# Changes to a minibinder against a bacterial DUF2442 protein

The target was a DUF2442 domain-containing protein from bacteria.

Target sequence: MSISPEPVAVRFDEDSFWVDLEDGRNLGIPLAWFPRLLHATPAQREAVSLSRAGLHWEEIDEDISIAGLIAGRGDQTRNRKKAA

Starting binder sequence: PILVVEDRDVSRQGNHWIIRTDRPFSEGDIITLIVRFPDGSTRTVTARVYDYDEEIKRLFVFVLSENN

Co-folded model of the target and the binder:
Amino acid sequence: MSISPEPVAVRFDEDSFWVDLEDGRNLGIPLAWFPRLLHATPAQREAVSLSRAGLHWEEIDEDISIAGLIAGRGDQTRNRKKAA
Amino acid sequence: PILVVEDRDVSRQGNHWIIRTDRPFSEGDIITLIVRFPDGSTRTVTARVYDYDEEIKRLFVFVLSENN
């Protein structure tokens, strides 16, 4: 009875990270959305813990909500429709 | 109920916040969060709890309103 699907994997590209969810979806997120991850070392990025509702990096004090990723694109998109 | 936290313990994605805390709350609880910043200032919000994950000591809330 989860508000969001549980994450099962995370991987990093040059400027993005990708979250696989247990319902089969794959979310692509710009690193720039999360400055602590953007400025983290590769080792820090890899030290992630997955929980039923989020992603957690204890070393850099970063917590990301899966529900927030799915819904929070609304808050992050208020200027993204403009070709800036 | 009131929960006082430091800014560094709060992660924000719009109105979805995750708080590092040992203080459990139940799904549906309405709480007042007072966030303390390094300069001594505070920000107060009202939030609804939708989960407390005891294994990782994280409180998941949705911010309903900002109070001053």

All structures and binding effects described here were computed predictions, not experimental measurements.

## Trial 1: isoleucine in place of Ser11 and Tyr50, aspartate in place of Gln13

In the starting binder, the first reference, Ser11 lay against target Asp63. Binder Gln13 touched target Phe34, Ile64, Ser65 and Gly68, and binder Tyr50 touched target Ile3; both hydrogen-bonded to target Ser65.

Introduced together, these strand changes were a large setback for predicted binding. No reliable pose emerged, and although lost bonds to Ser65 were a possible cause, no change could be singled out.

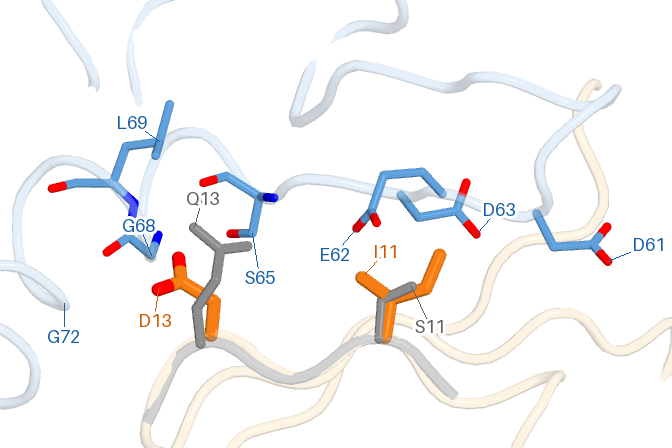
Overlay of aspartate in place of Gln13 and isoleucine in place of Ser11 near target Asp63 and Ser65, with old side chains gray, new ones orange and target residues blue. Throughout, dashed lines are the polar contacts of just the one model drawn; the text goes by what most predictions agree on, which may be fewer bonds.

## Trial 2: leucine in place of Tyr50, arginine in place of Asp53, histidine in place of Phe60

Binder Tyr50 contacted target Ile3 and Ser65, while Asp53 grazed target Ser51 and Arg52. On the next binder strand, Phe60 rested on target Ala53 and His56.

The predicted effect was much weaker binding. The binder could not be placed with confidence, perhaps because two large aromatic side chains had gone at once.

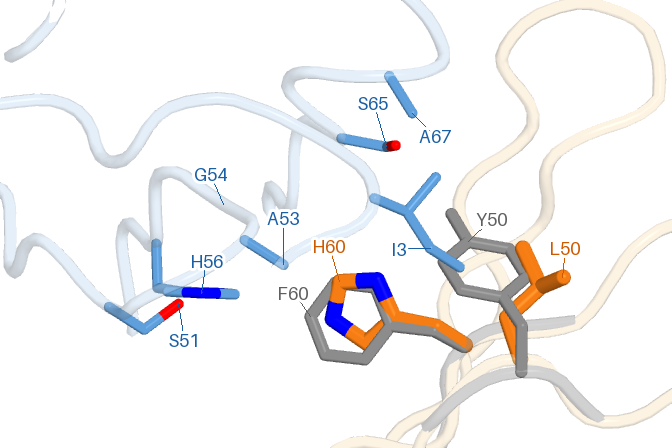
Overlay of histidine in place of Phe60 and leucine in place of Tyr50 near target Ala53, His56 and Ser65.

## Trial 3: asparagine in place of Ile56

Ile56, in a binder loop, leaned on target His56.

Predicted affinity with asparagine was severely compromised, and the starting design remained the reference. No dependable complex was found. Asparagine is similar in size but polar, which suggested that this contact relied on nonpolar surface.

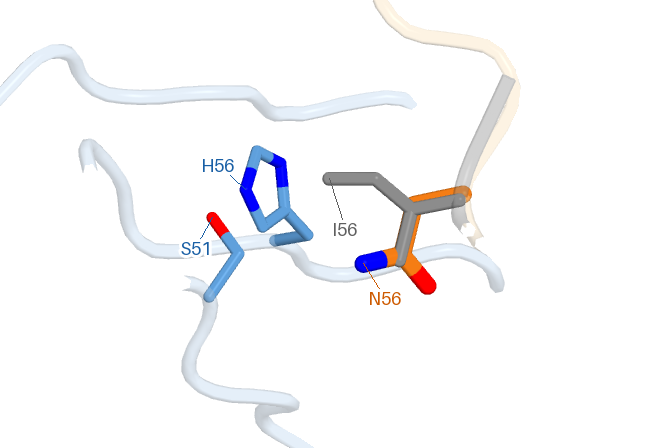
Overlay of asparagine in place of Ile56 near target Ser51 and His56.

## Trial 4: tyrosine in place of Arg8

Arg8 sat in another binder loop and made no lasting contact with the target.

Introduced into this binder, tyrosine was an improvement for predicted binding, and the variant became the reference. The ring only brushed target Arg80, too little to explain the gain. Removing a positive charge near the target's basic tail may have helped.

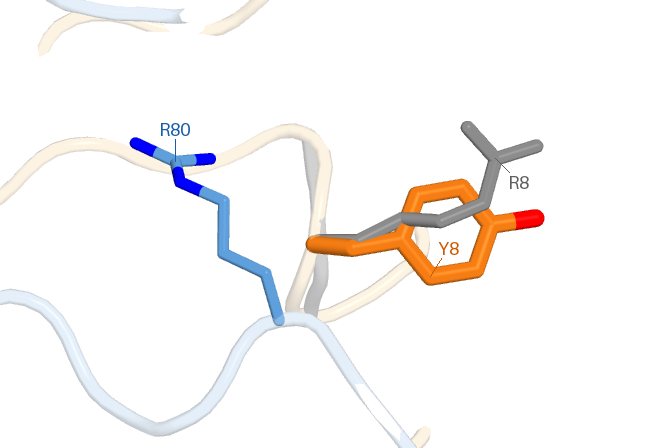
Overlay of tyrosine in place of Arg8 near target Arg80.

## Trial 5: phenylalanine in place of Ile56

Binder Ile56 still rested against target His56.

The expected effect of phenylalanine was stronger binding, and the change was carried forward. The ring kept the His56 contact and also reached target Ser49, Leu50 and Ser51. A broader nonpolar side chain probably covered this loop more fully than isoleucine could.

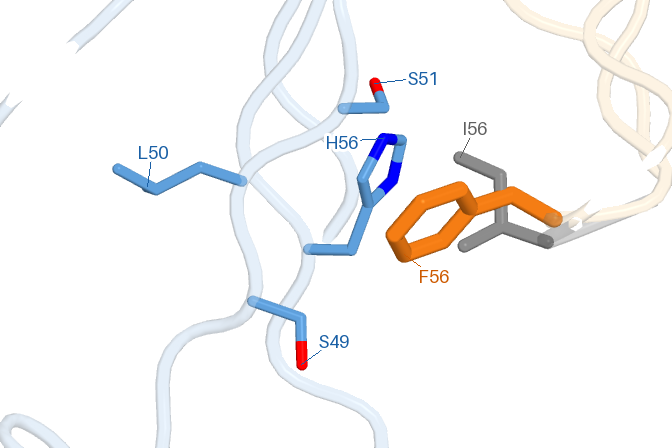
Phenylalanine in place of Ile56, with target Ser49, Leu50, Ser51 and His56.

## Trial 6: proline in place of Asp51

Asp51, on a binder strand, lay against target Arg52 and formed a salt bridge with it.

Computed affinity with proline was heavily compromised, and the change was dropped. No trustworthy pose resulted. Besides removing the charge, proline restricts the backbone and lacks an amide hydrogen, so it may have distorted the strand.

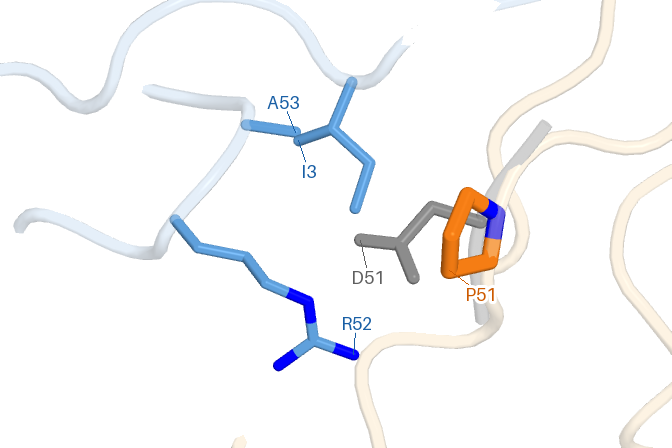
Overlay of proline in place of Asp51 near target Ile3, Arg52 and Ala53.

## Trial 7: histidine in place of Asp51, tyrosine in place of Phe60, glutamate in place of Phe62

Binder Asp51 paired with target Arg52, binder Phe60 now lay on target Ala53 and Gly54, and binder Phe62 had no consistent partner.

Together, these changes were an improvement for modelled binding, and all three entered the reference. His51 touched target Ile3, Arg52 and Ala53. Tyr60 kept the ring's packing and added hydrogen bonds to target Ser51, His56 and the Gly54 backbone. Binder Glu62 and His16 both met target Met1.

Target Arg52 lost its salt bridges to binder positions 51 and 53 and its bond to the binder's Tyr52 backbone, while binder Phe56 left target Leu50. The charge pair at position 51 thus seemed dispensable, pointing to backbone strain as proline's problem. This trial alone could not apportion the gain.

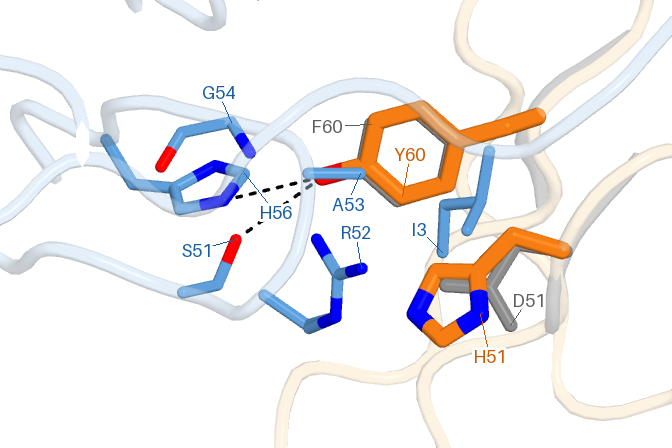
Tyrosine in place of Phe60 and histidine in place of Asp51, with target Ile3, Ser51, Arg52 and His56.

## Trial 8: aspartate in place of Gln13

Binder Gln13 nestled among target Phe34, Ile64, Ser65, Gly68 and Arg73, hydrogen-bonding to the backbones of Ser65 and Arg73.

The expected effect of aspartate was far weaker binding, so glutamine stayed. The variant had no convincing pose. Aspartate is shorter, charged and unable to donate side-chain hydrogen bonds, so it probably could not reproduce the amide's fit.

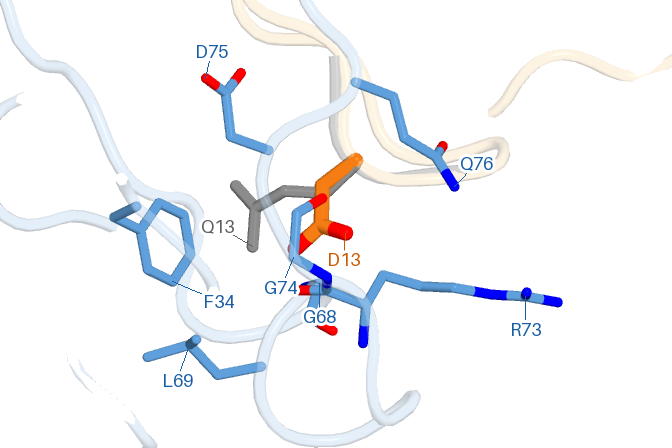
Overlay of aspartate in place of Gln13 near target Phe34, Gly68 and Arg73.

## Trial 9: phenylalanine in place of Tyr60

Binder Tyr60 covered target Ala53 and Gly54 and hydrogen-bonded to target Ser51, Gly54 and His56.

Predicted affinity with phenylalanine was essentially unaltered, and the reference kept tyrosine. The ring still covered Ala53 and Gly54, and binder Phe56 regained target Leu50. The hydroxyl's bonds apparently added little, perhaps only repaying the cost of leaving water. The gain in trial 7 therefore more likely came from binder His51, Glu62 or both.

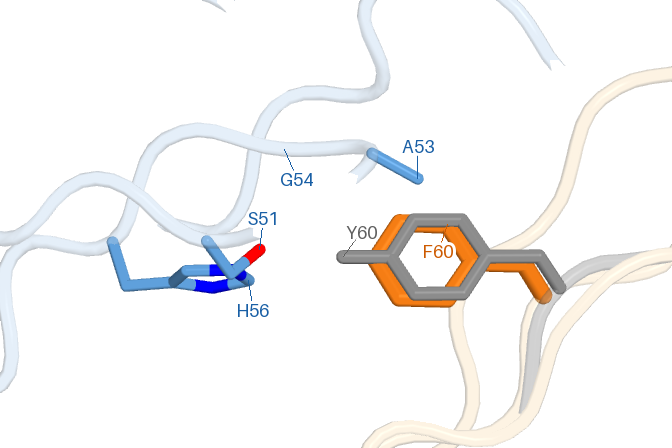
Phenylalanine in place of Tyr60, with target Ser51, Ala53, Gly54 and His56.

## Trial 10: leucine in place of Arg12 and Gln13, histidine in place of Tyr50

Binder Arg12 lay along target Gln76, its backbone bonding to that residue and Thr77. Binder Gln13 held the backbones of target Ser65 and Arg73, and binder Tyr50 contacted target Met1 and Ser65.

In this binder, the combination was a major setback for predicted binding and was discarded. Its placement was uncertain. Losing the Gln13 amide was a plausible cause, given trial 8, though the other changes may have contributed.

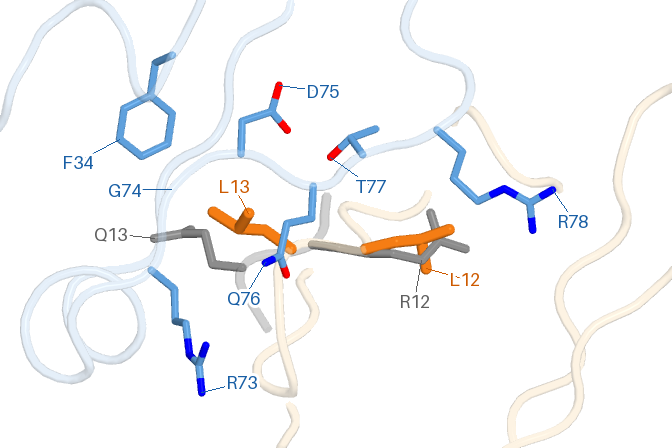
Overlay of leucine in place of Gln13 and Arg12 near target Phe34, Arg73, Gln76 and Thr77.

## Trial 11: tyrosine in place of Ser11

In the reference, binder Ser11 hydrogen-bonded to target Arg80.

The predicted effect of tyrosine was much weaker binding, and serine was retained. The binder shifted, with Tyr11 against target Pro30, and binder His16, Tyr50 and Glu62 all lost target Met1. The ring was probably too bulky for the original arrangement.

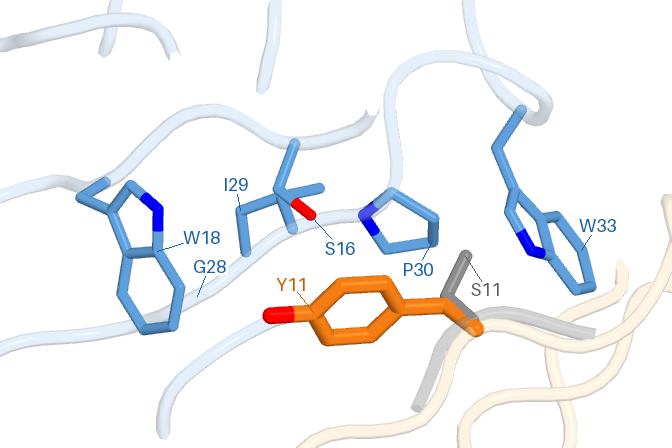
Overlay of tyrosine in place of Ser11, with target Trp18, Pro30 and Trp33.

## Trial 12: isoleucine in place of Asp7, valine in place of Ile18, arginine in place of Phe37

The binder's loop residue Asp7 hydrogen-bonded to target Asn79. On its strands, Ile18 sat against target Asp63, Ile64 and Ser65, and Phe37 against target Arg78.

Modelled affinity for this set was severely compromised, and the reference stood. No credible pose was available. Lost hydrogen bonds, reduced packing and a positive charge beside target Arg78 were all possible causes.

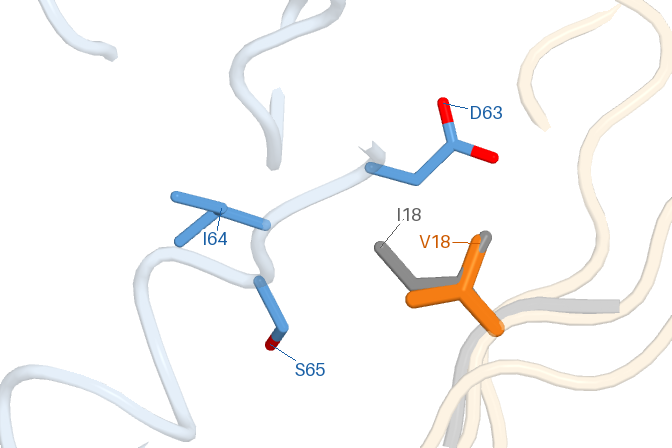
Overlay of valine in place of Ile18 near target Asp63, Ile64 and Ser65.

## Trial 13: valine in place of Ile18, glutamine in place of Asp53, tyrosine in place of Phe56

Binder Ile18 spanned target Asp63 to Ser65, binder Asp53 skimmed target Ser51 and Arg52, and binder Phe56 touched target Ser49, Ser51 and His56.

Introduced together, the changes were a setback for predicted binding and were not kept. Val18 reached only target Asp63, and Gln53 settled on target Ser51, which Tyr56 no longer touched. The salt bridge to target Asp61 passed from binder Arg20 to Arg58. Binder Tyr60 gained target Ser65, while binder His16 and Tyr50 lost target Met1. Thinner packing by valine may have mattered, but it was never tested alone.

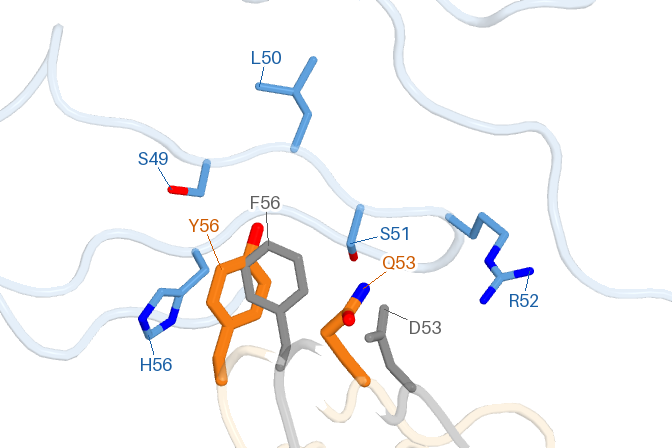
Tyrosine in place of Phe56 and glutamine in place of Asp53, with target Ser49, Ser51, Arg52 and His56.

## Trial 14: glutamate in place of Ser11

Binder Ser11 offered a small, neutral hydrogen-bond partner to target Arg80.

The expected effect of glutamate was far weaker binding, leaving the reference unchanged. No well-defined complex emerged. Glutamate might have paired with the arginine, but target Glu62 and Asp63 also lay nearby. Repulsion, or excess size as suspected for tyrosine, could have prevailed.

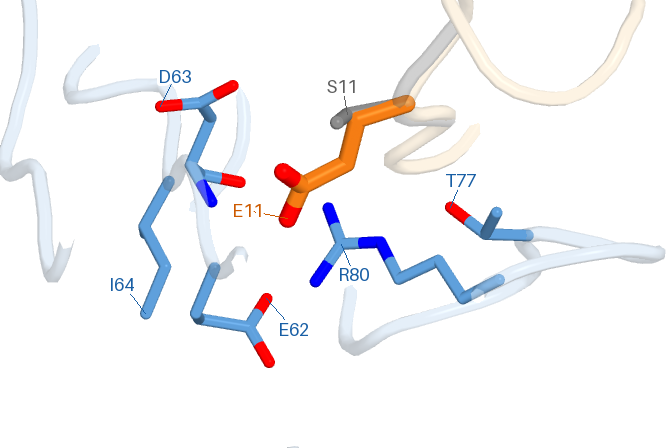
Overlay of glutamate in place of Ser11 near target Glu62, Asp63 and Arg80.

## Trial 15: isoleucine in place of Arg12, proline in place of Arg20, valine in place of Phe37

The backbone of binder Arg12 bonded to target Gln76 and Thr77. Binder Arg20 formed a salt bridge with target Asp61, and binder Phe37 touched target Arg78.

Computed affinity was about unaltered, and the reference stayed. Ile12 kept the backbone bonds, which need no particular side chain, and lay against both Gln76 and Thr77. Pro20 and Val37 had no persistent target contacts. Either the lost interactions mattered little or isoleucine offset them.

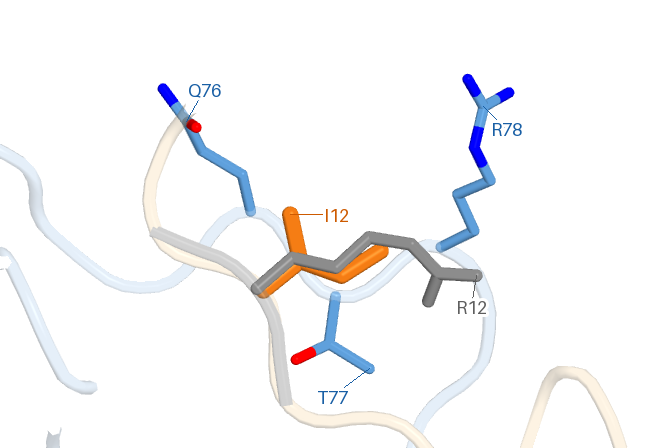
Isoleucine in place of Arg12, with target Gln76, Thr77 and Arg78.

## Trial 16: leucine in place of Arg20

Arg20, on a binder strand, was paired with target Asp61.

Introduced alone, leucine was a large setback for predicted binding and gave no reliable pose. The contacts did not explain this, since the proline variant had lost the same salt bridge at no evident cost, albeit alongside other changes.

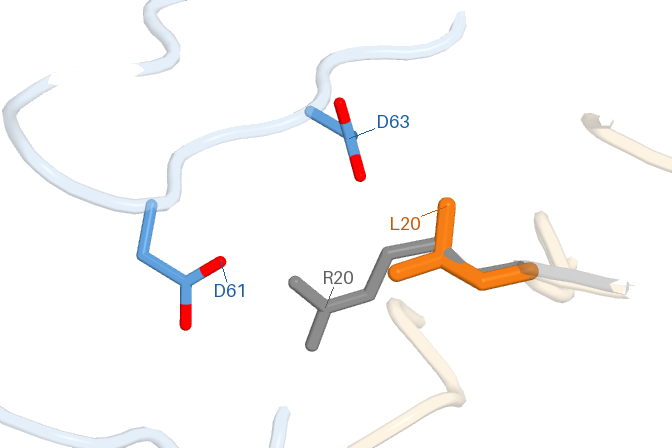
Overlay of leucine in place of Arg20 near target Asp61 and Asp63.

## The final design and what the predictions favored

The best design came from trial 7 and was predicted to bind far better than the start, with a confidently modelled interface. It carried tyrosine in place of Arg8 and Phe60, histidine in place of Asp51, phenylalanine in place of Ile56 and glutamate in place of Phe62.

Final sequence: PILVVEDYDVSRQGNHWIIRTDRPFSEGDIITLIVRFPDGSTRTVTARVYHYDEEFKRLYVEVLSENN

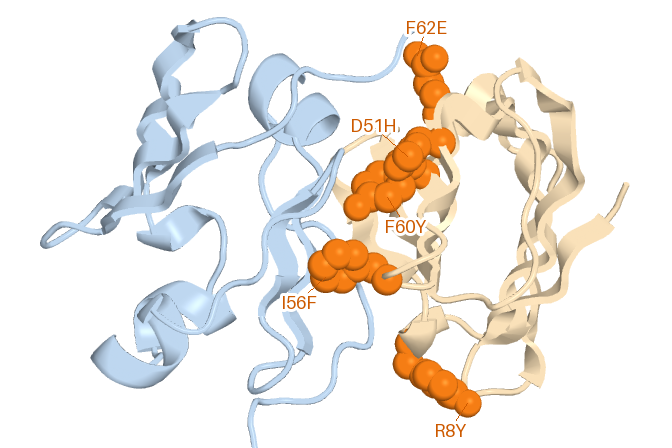
The whole final complex, with the target pale blue, the binder pale orange and side chains that differ from the start as orange spheres.

Around target Ser65, the predictions favored glutamine at binder position 13, its amide bonding to the target backbone. Binder Ile18 and Tyr50 also seemed worth keeping, though neither was changed alone. Along target Ser49 to His56, they favored phenylalanine at binder position 56 and either phenylalanine or tyrosine at 60. Binder His51 and Glu62, reaching the target's N-terminus, were supported only jointly. Near the target's tail, the preference was for tyrosine over arginine at binder position 8 and a small serine at 11, while position 12 kept its backbone bonds with arginine or isoleucine.

The changes to avoid in the binder, by these predictions, were bulky or acidic residues at 11, aspartate at 13, leucine at 20, proline at 51 and the polar asparagine at 56.